User: The target is a transcriptional regulator with this sequence: MAQTKPLTKAEEEIMQALWQQGKAFIKDIVDTMPEPKPHYNTVSTIIKILCDKGFVGFETFGKANRYYPLVEKEAYTKKTMNQFVKKYFGGSFANMLSFFAQEKDISIQELENVLKEMRSANDKKAKK
The starting binder is a nanobody with this sequence: DVQLVESGGGSVQAGGSLRLSCAASGKTSGIKIMGWFRQAPGKEREGVAAGITVTGYTYYADSVKGRFTVSLDNAENTVYLQMNSLKPEDTALYYCAAVLKGVRFEDMKPNVDYWGQGTQVTVSS

Backbone model:
């Protein structure tokens, strides 16, 4: 499996715009990006890099290309989060959850509610 | 320019497993996507699973999700298909495919640049 390099901040911002729109011309990408908006040529250069990285595909309409994501936001998020947990928490989501609970970023009640919902979903799946 | 050689097909009983391999040789550096299609008698060739070589992201037909796993070994230019919990409806000729262009999985078939010769998978009741 090829190892994926992290996206730069600029690359991720463009991916966020594409995930929001589905398919877009460069102008449309620029229009949806946060202030201050990048120049057209800057977005064009970064889009070419994203195409080379396998994140973006395109189809041609006359002289312009319409770009679309090849990698879904959910798949990217899952992979990125797994790498983060691996790097900073030894691959343990339990360690990550404990860290945030100790820092009071997630309440114990929130964790209990999540467990109840997960158990309810599993009980429905396990019933014959 | 690119040759694809499949192996690993055969006959198994329902519920069994098989692992297909496809080795790419030649000018492989341009391959953006490798994956698997299948064709049952009297049916159109359909996408089964694929992986993007640069990113490692994978995609599956709904009919095989949770049962089949595609993986790529870029060092060996090889794509694998692990097929578990096989059903008689999985019986088909399985083709390796390589694509030189980044396309979505649903758009892959008309954009395949290289096909393998196929390997038969037969699943009996």
């Amino acid at each position: 499996m090829a190892q994926t390099k992290p996206l730069t901040k600029a690359e991720e911002e463009i991916m966020q715009a594409l995930w929001q729109q589905g398919k877009a011309f460069i102008k449309d990408i620029v229009d949806t990006m946060p202030e201050p908006k990048p120049h057209y040529n800057t977005v064009s250069t970064i889009i070419k890099i994203l195409c080379d990285k396998g994140f973006v595909g395109f189809e041609t309409f006359g002289k312009a290309n319409r770009y679309y994501p090849l990698v879904e936001k959910e798949a990217y998020t899952k992979k990125t989060m797994n790498q983060f947990v691996k790097k900073y928490f030894g691959g343990s989501f339990a360690n990550m959850l404990s860290f945030f609970a100790q820092e009071k970023d997630i309440s114990i009640q929130e964790l209990e509610n999540v467990l109840k919902e997960m158990r309810s979903a599993n009980d429905k799946k396990a019933k014959k | 320019d690119v040759q694809l050689v499949e192996s690993g097909g055969g006959s198994v009983q329902a519920g069994g497993s098989l692992r297909l391999s496809c080795a790419a040789s030649g000018k492989t550096s341009g391959i953006k996507i490798m994956g698997w299609f299948r064709q049952a008698p009297g049916k159109e060739r359909e996408g089964v699973a694929a992986g993007i070589t640069v990113t490692g992201y994978t995609y599956y037909a709904d009919s095989v999700k949770g049962r089949f796993t595609v993986s790529l070994d870029n060092a060996e230019n090889t794509v694998y298909l692990q097929m578990n919990s096989l059903k008689p409806e999985d019986t088909a000729l399985y083709y390796c495919a390589a694509v030189l262009k980044g396309v979505r999985f649903e758009d892959m078939k008309p954009n395949v640049d290289y096909w393998g010769q196929g390997t038969q998978v037969t699943v009996s009741s």

Advisor: All structures and outcomes here are computed predictions, untested by experiment.

User: With each chain numbered sequentially, how would binding shift if the binder took on I52T+Y59V+K101L?

Advisor: In the binder's CDR2, I52 grazes target G54, L70 and V71, and Y59 hydrogen-bonds to the backbone of L70. K101, in CDR3, has no lasting contact. Binding would likely weaken, so the starting design stays the parent, the design each trial builds on. The variant cannot be placed reliably on the target. Valine lacks tyrosine's hydroxyl and reach, which may matter, but the three substitutions are not tested separately.

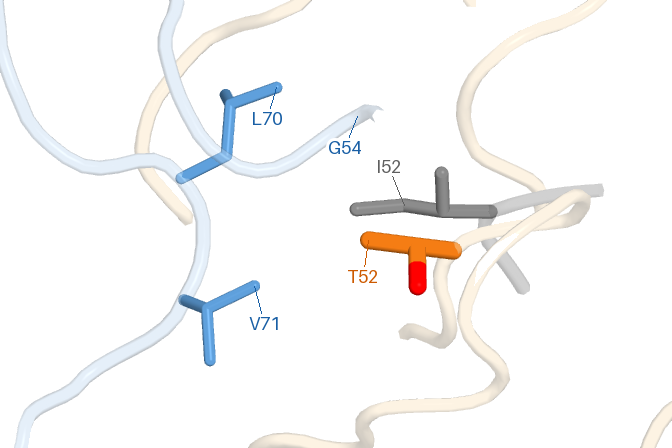
Binder I52T beside target G54, L70 and V71, with the old side chain gray, the new one orange and target residues blue. In every panel, a dashed line is a polar contact in that particular model; the description keeps to bonds found in a majority of the models.

User: Estimate whether T53S+T55V+Y57W improves, impairs or maintains binding.

Advisor: All three lie in CDR2. T53 has no regular partner, while T55 rests on target G54 and F55 and makes a backbone hydrogen bond to K79. Binder Y57 nestles against target F55, V71, A75, Y76 and K79. The set likely impairs binding, and no dependable binding mode emerges. The larger tryptophan may fit that mostly hydrophobic patch less well, though the other substitutions could contribute.

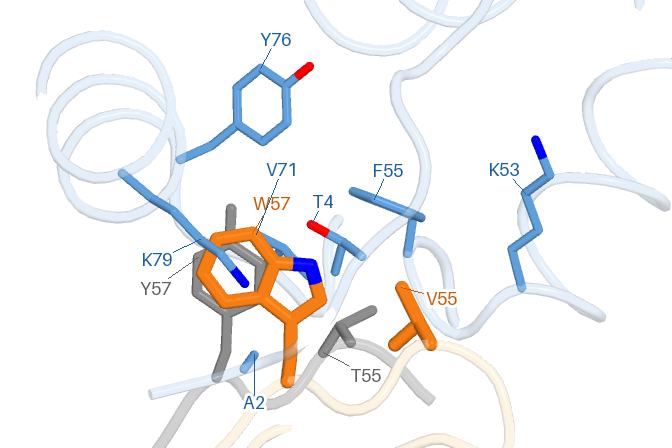
Binder Y57W and T55V near target K53, F55, V71, Y76 and K79.

User: Does the K32N+I52L+R104F variant retain less affinity than the parent?

Advisor: K32 in CDR1 brushes target C51 and D52, binder I52 skims the area around target L70, and R104 in CDR3 leans on target Y68. Yes, it is predicted to retain less. Its placement is uncertain, so contacts cannot tell us whether losing two positive charges or reshaping position 52 is responsible.

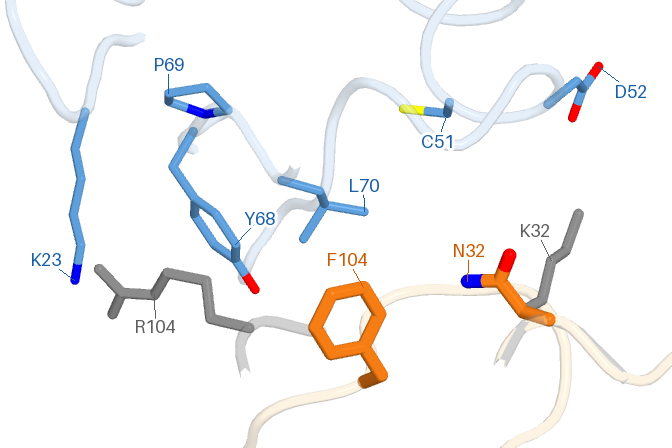
Binder R104F and K32N, overlaid on the parent's pose, near target K23, C51, D52 and Y68.

User: How would binding shift with G30S+G102S+D113N?

Advisor: G30 in CDR1 and D113 in CDR3 make no stable contact, while G102 in CDR3 lightly meets target G57, Y68 and L70. Binding would likely weaken. No convincing complex is predicted. Glycine permits backbone shapes that other residues resist, so the serines might alter the loops.

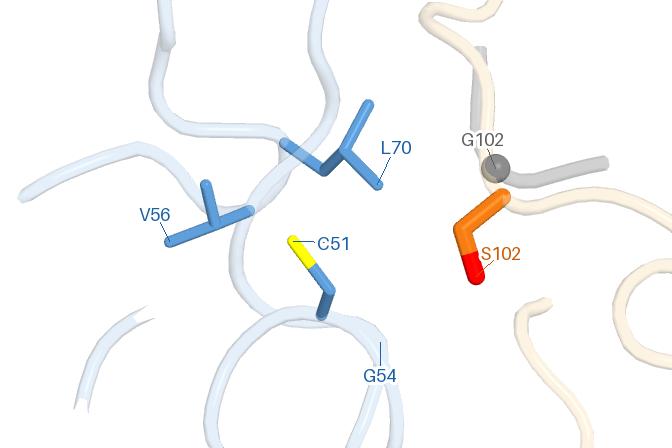
Binder G102S near target C51, G54, V56 and L70.

User: Does Y57R+V103G+R104T improve, impair or maintain binding?

Advisor: Binder Y57 covers the patch around target F55 and Y76. In CDR3, V103 just reaches target Y68 and L70, and R104 lies against that same tyrosine. This likely impairs binding. The new contacts cannot be read with confidence, but putting a charge on a largely hydrophobic patch while shortening two CDR3 side chains plausibly costs packing.

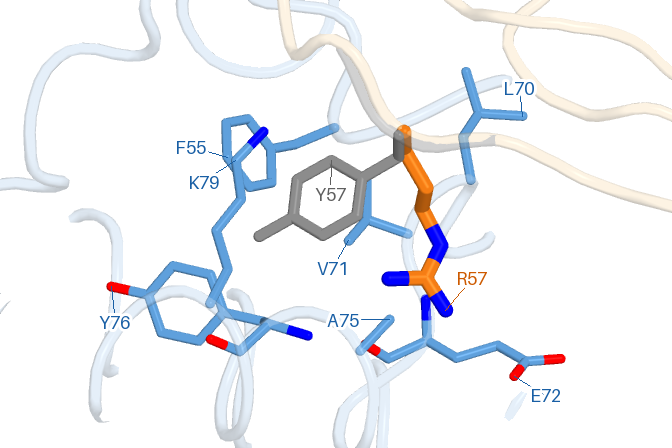
Binder Y57R, overlaid on the parent's pose, near target F55, V71, A75, Y76 and K79.

User: Does T53V+T55N+G102N leave less affinity than the parent has?

Advisor: Binder T53 has no persistent contact. T55 sits on target G54 and F55, with its backbone bond to K79, and binder G102 grazes target G57, Y68 and L70. No, the variant is predicted to hold far more affinity, and it becomes the parent. N55 now hydrogen-bonds to the backbone of target K53 and G54, N102 settles against target L70, and V53 still has no partner. An amide suits exposed backbone groups, making N55 an appealing explanation, although the trial does not isolate it.

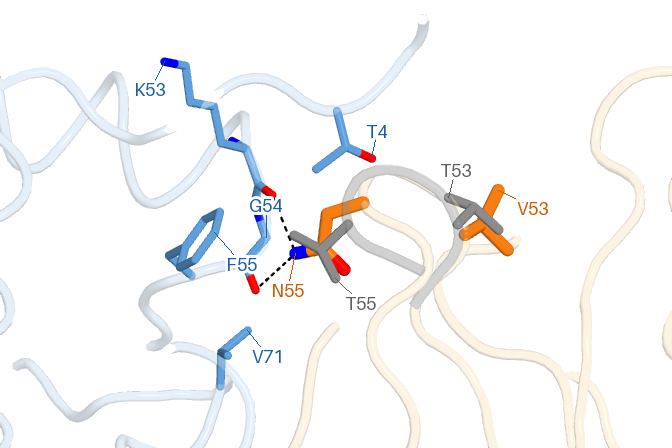
Binder T55N and T53V near target K53, G54, F55 and V71.

User: How would binding shift if this parent took on N102G+E106R+K109L?

Advisor: All are in CDR3, where N102 rests on target L70 and neither E106 nor K109 engages the target steadily. Binding would probably strengthen, and this variant becomes the parent. The restored G102 again brushes target G57, Y68 and L70, while R106 and L109 gain no stable partner. The contacts do not explain the gain, but N102 appears dispensable.

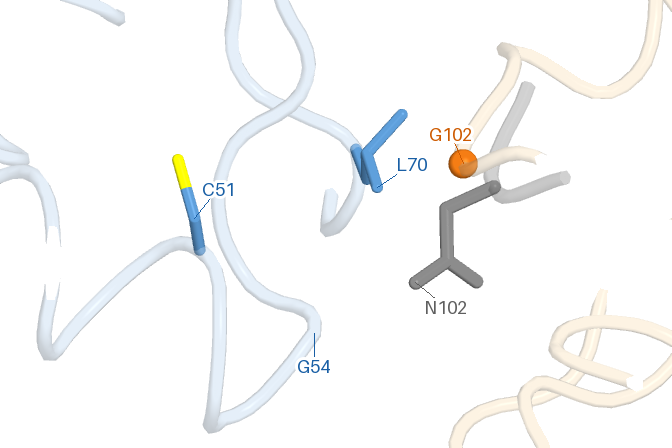
Binder N102G near target C51, G54 and L70.

User: Estimate whether G30S+P110A+D113N improves, impairs or maintains binding.

Advisor: G30 in CDR1, and P110 and D113 in CDR3, all lack steady target contacts. The set likely maintains binding, and the parent is kept. The replacements make no lasting contacts either. Since G30S and D113N are tolerated here, G102S becomes the likelier cause of the earlier loss in their company, though the parent has since changed.

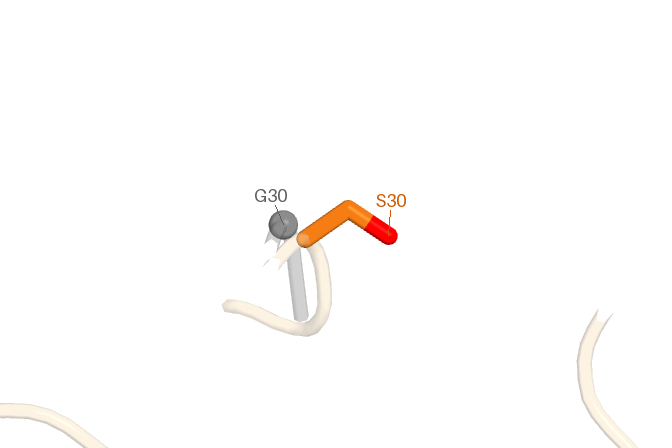
Binder G30S, with no target residue close enough to draw.

User: Does the N55D+Y59F+V103P variant retain less affinity than the parent?

Advisor: Binder N55 bonds to the backbone of target K53 and G54. Y59 both rests on target L70 and bonds to its backbone, and V103 grazes the same leucine. Yes, it is predicted to retain far less, with no trustworthy placement. Aspartate loses the amide's hydrogen-bond donor, phenylalanine loses the hydroxyl, and proline constrains CDR3. Any of these could hurt.

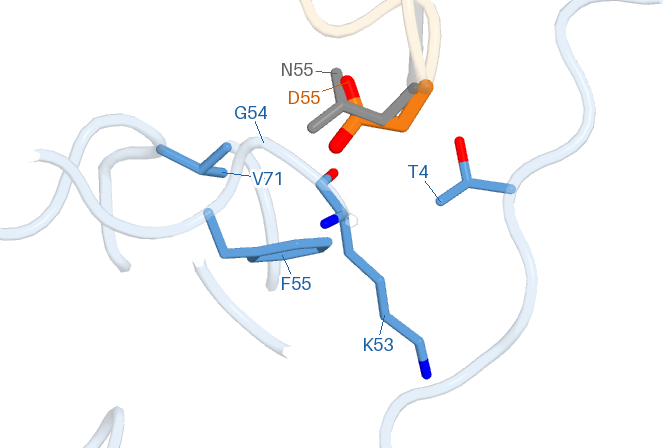
Binder N55D, overlaid on the parent's pose, near target K53, G54 and F55.

User: What would I52F+Y57W+G102L do to binding?

Advisor: In this parent, I52 presses on target L70, Y57 spans the patch from target F55 to K79, and G102 skims target G57, Y68 and L70. Binding would likely weaken greatly. F52 and L102 both lie against L70, while W57 keeps target V71, A75, Y76 and K79 but loses F55. That loss, or crowding around L70, may outweigh the added hydrophobic surface.

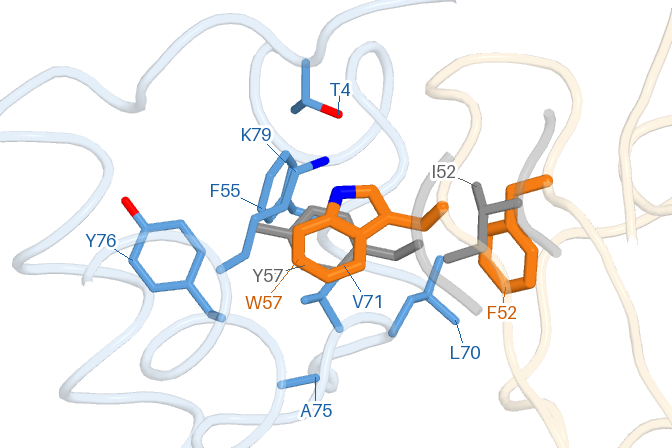
Binder Y57W and I52F near target F55, L70, V71, A75, Y76 and K79.

User: Would I52G+Y59N+G102S improve, impair or maintain binding?

Advisor: All three binder residues meet target L70: I52 through packing, Y59 through packing and a hydrogen bond, and G102 only faintly. This likely impairs binding severely. G52 and N59 lose steady contact, and S102 only brushes target C51, G54 and L70. Binder N55 gains contact with target F55, and binder G56 a backbone bond to target K79, but these apparently cannot replace the grip on L70.

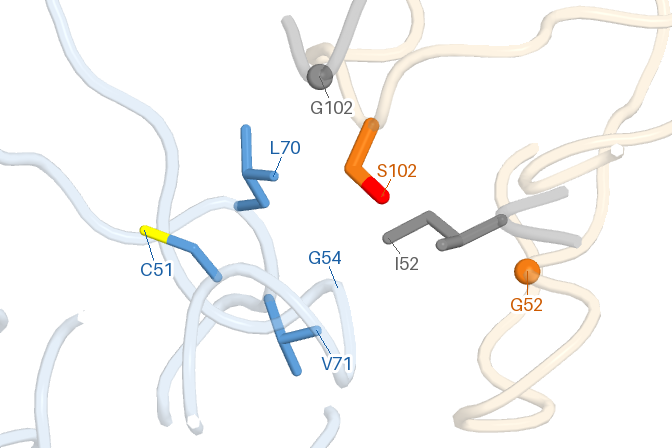
Binder G102S and I52G near target C51, G54, L70 and V71.

User: Does N55S+G56F+Y59Q retain less affinity than the parent?

Advisor: Within CDR2, N55 bonds to the target backbone at K53 and G54, G56 has no regular partner, and Y59 holds target L70. Yes, predicted affinity is much lower. S55 makes a backbone bond to target K79 in place of the asparagine's bonds, and Q59 merely grazes target L70 and E72. F56 reaches target M1 and I52 adds packing on target G54, yet these contacts seem poor compensation for those lost.

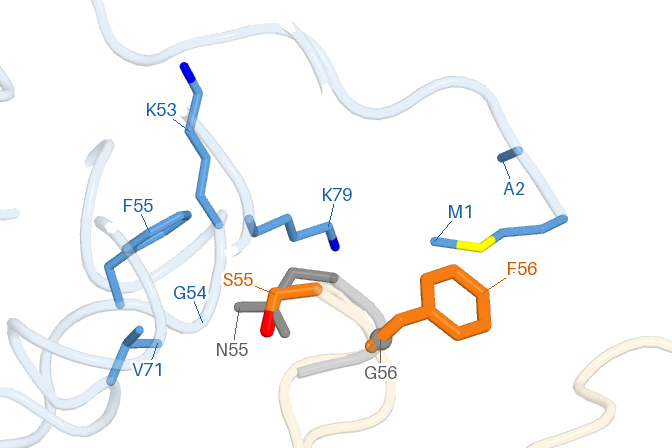
Binder N55S and G56F near target M1, K53, G54, F55 and K79.

User: How would binding shift with Y57K+G102L+R104L?

Advisor: Binder Y57 occupies the hydrophobic patch and G102 lightly meets the surface around target L70. R104 leans on target Y68, close to the like charge of target K23. Binding would likely weaken sharply, and the variant finds no reliable position. Any relief of repulsion at 104 may be outweighed by trading the ring at 57 for a positive charge near target K79.

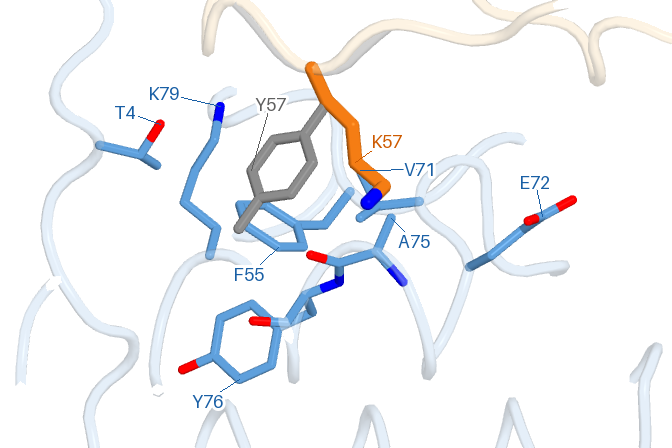
Binder Y57K, overlaid on the parent's pose, near target F55, V71, Y76 and K79.

User: Estimate whether R106E+P110A+V112A improves, impairs or maintains binding.

Advisor: None of these CDR3 residues touches the target consistently. The set likely maintains binding, so the parent stays. The new side chains also lack stable contacts. Restoring glutamate at 106 brings no evident penalty here, suggesting that this charge matters little.

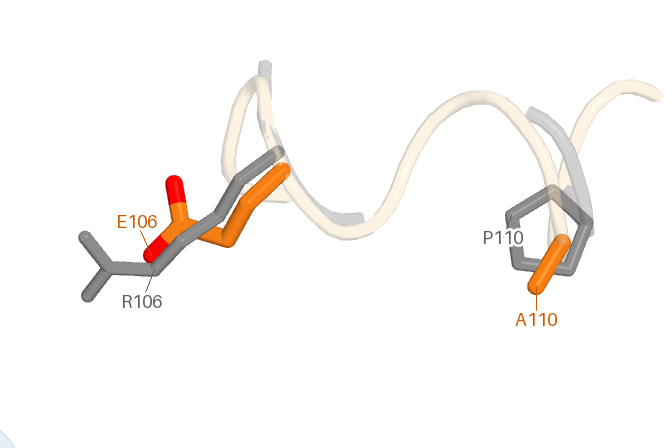
Binder R106E and P110A, with no target residue close enough to draw.

User: Does the N55S+Y57I+V103I variant retain less affinity than the parent?

Advisor: Binder N55 bonds to the backbone of target K53 and G54, Y57 lies across the patch around target F55, and V103 brushes target L70. Yes, it is expected to retain far less. Its contacts are too uncertain to describe. Serine is shorter than asparagine, and isoleucine lacks tyrosine's broad ring, so keeping one position polar and the other hydrophobic may not be enough.

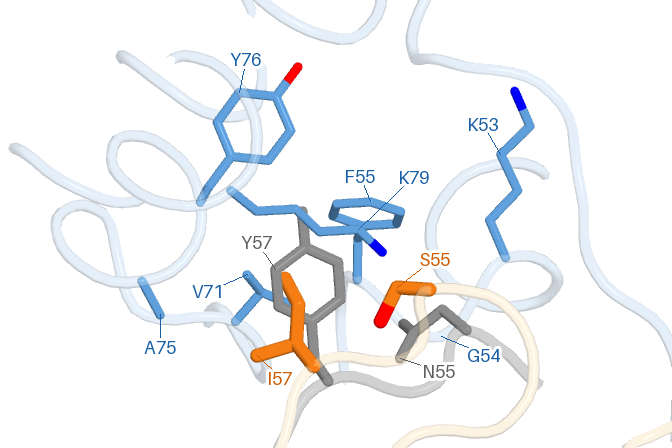
Binder Y57I and N55S near target K53, G54, F55, V71 and Y76.

User: How would binding shift if the binder took on I52L+N55Y+V103T?

Advisor: Binder I52 rests against target L70, V103 just reaches it, and N55 bonds to the target backbone at K53 and G54. Binding would likely weaken a great deal, and no clear binding mode emerges. Tyrosine may be too bulky to reproduce the asparagine's bonds, though its effect cannot be separated from the others.

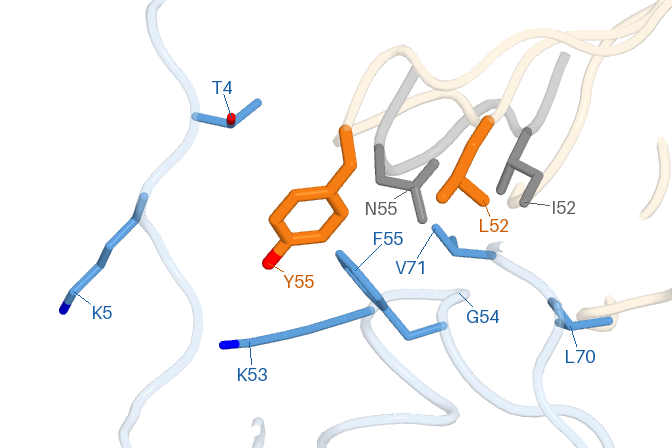
Binder N55Y and I52L near target K53, G54, F55, L70 and V71.

User: Which design comes out best overall?

Advisor: It is the starting nanobody with T53V+T55N+E106R+K109L, predicted to bind far better than the start, with moderate confidence in the modelled interface. Its sequence is: DVQLVESGGGSVQAGGSLRLSCAASGKTSGIKIMGWFRQAPGKEREGVAAGIVVNGYTYYADSVKGRFTVSLDNAENTVYLQMNSLKPEDTALYYCAAVLKGVRFRDMLPNVDYWGQGTQVTVSS

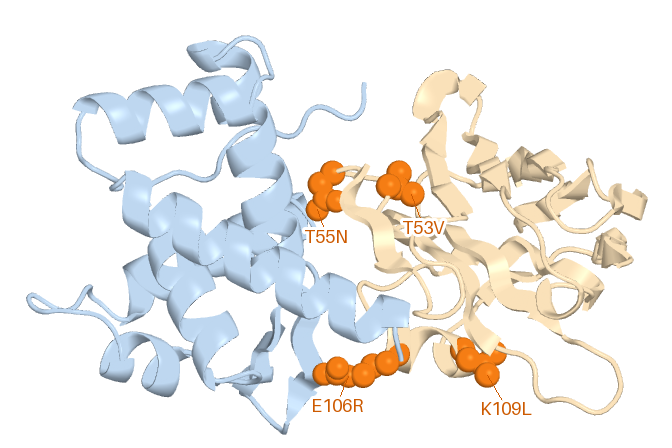
The final complex, with the target pale blue, the binder pale orange and side chains that differ from the start as orange spheres.

User: What does this target want from a binder?

Advisor: The predictions favor an interface carried by CDR2, although every trial combines substitutions, so individual preferences are inferred. They favor asparagine at 55, bonding to the backbone of target K53 and G54, and tyrosine at 57, covering target F55, V71, A75, Y76 and K79. Target L70 is best served by isoleucine at 52 for packing and tyrosine at 59 for both packing and a hydrogen bond to its backbone. Binder V54, which is never varied, rests on target K53, and binder R104 adds contact with target Y68.

Glycine at 102 suits the best design, while positions 30, 106, 110, 112 and 113 appear tolerant. The predictions disfavor combinations that put aspartate, serine or tyrosine at 55, replace either CDR2 tyrosine at 57 or 59, or alter I52, V103 or R104.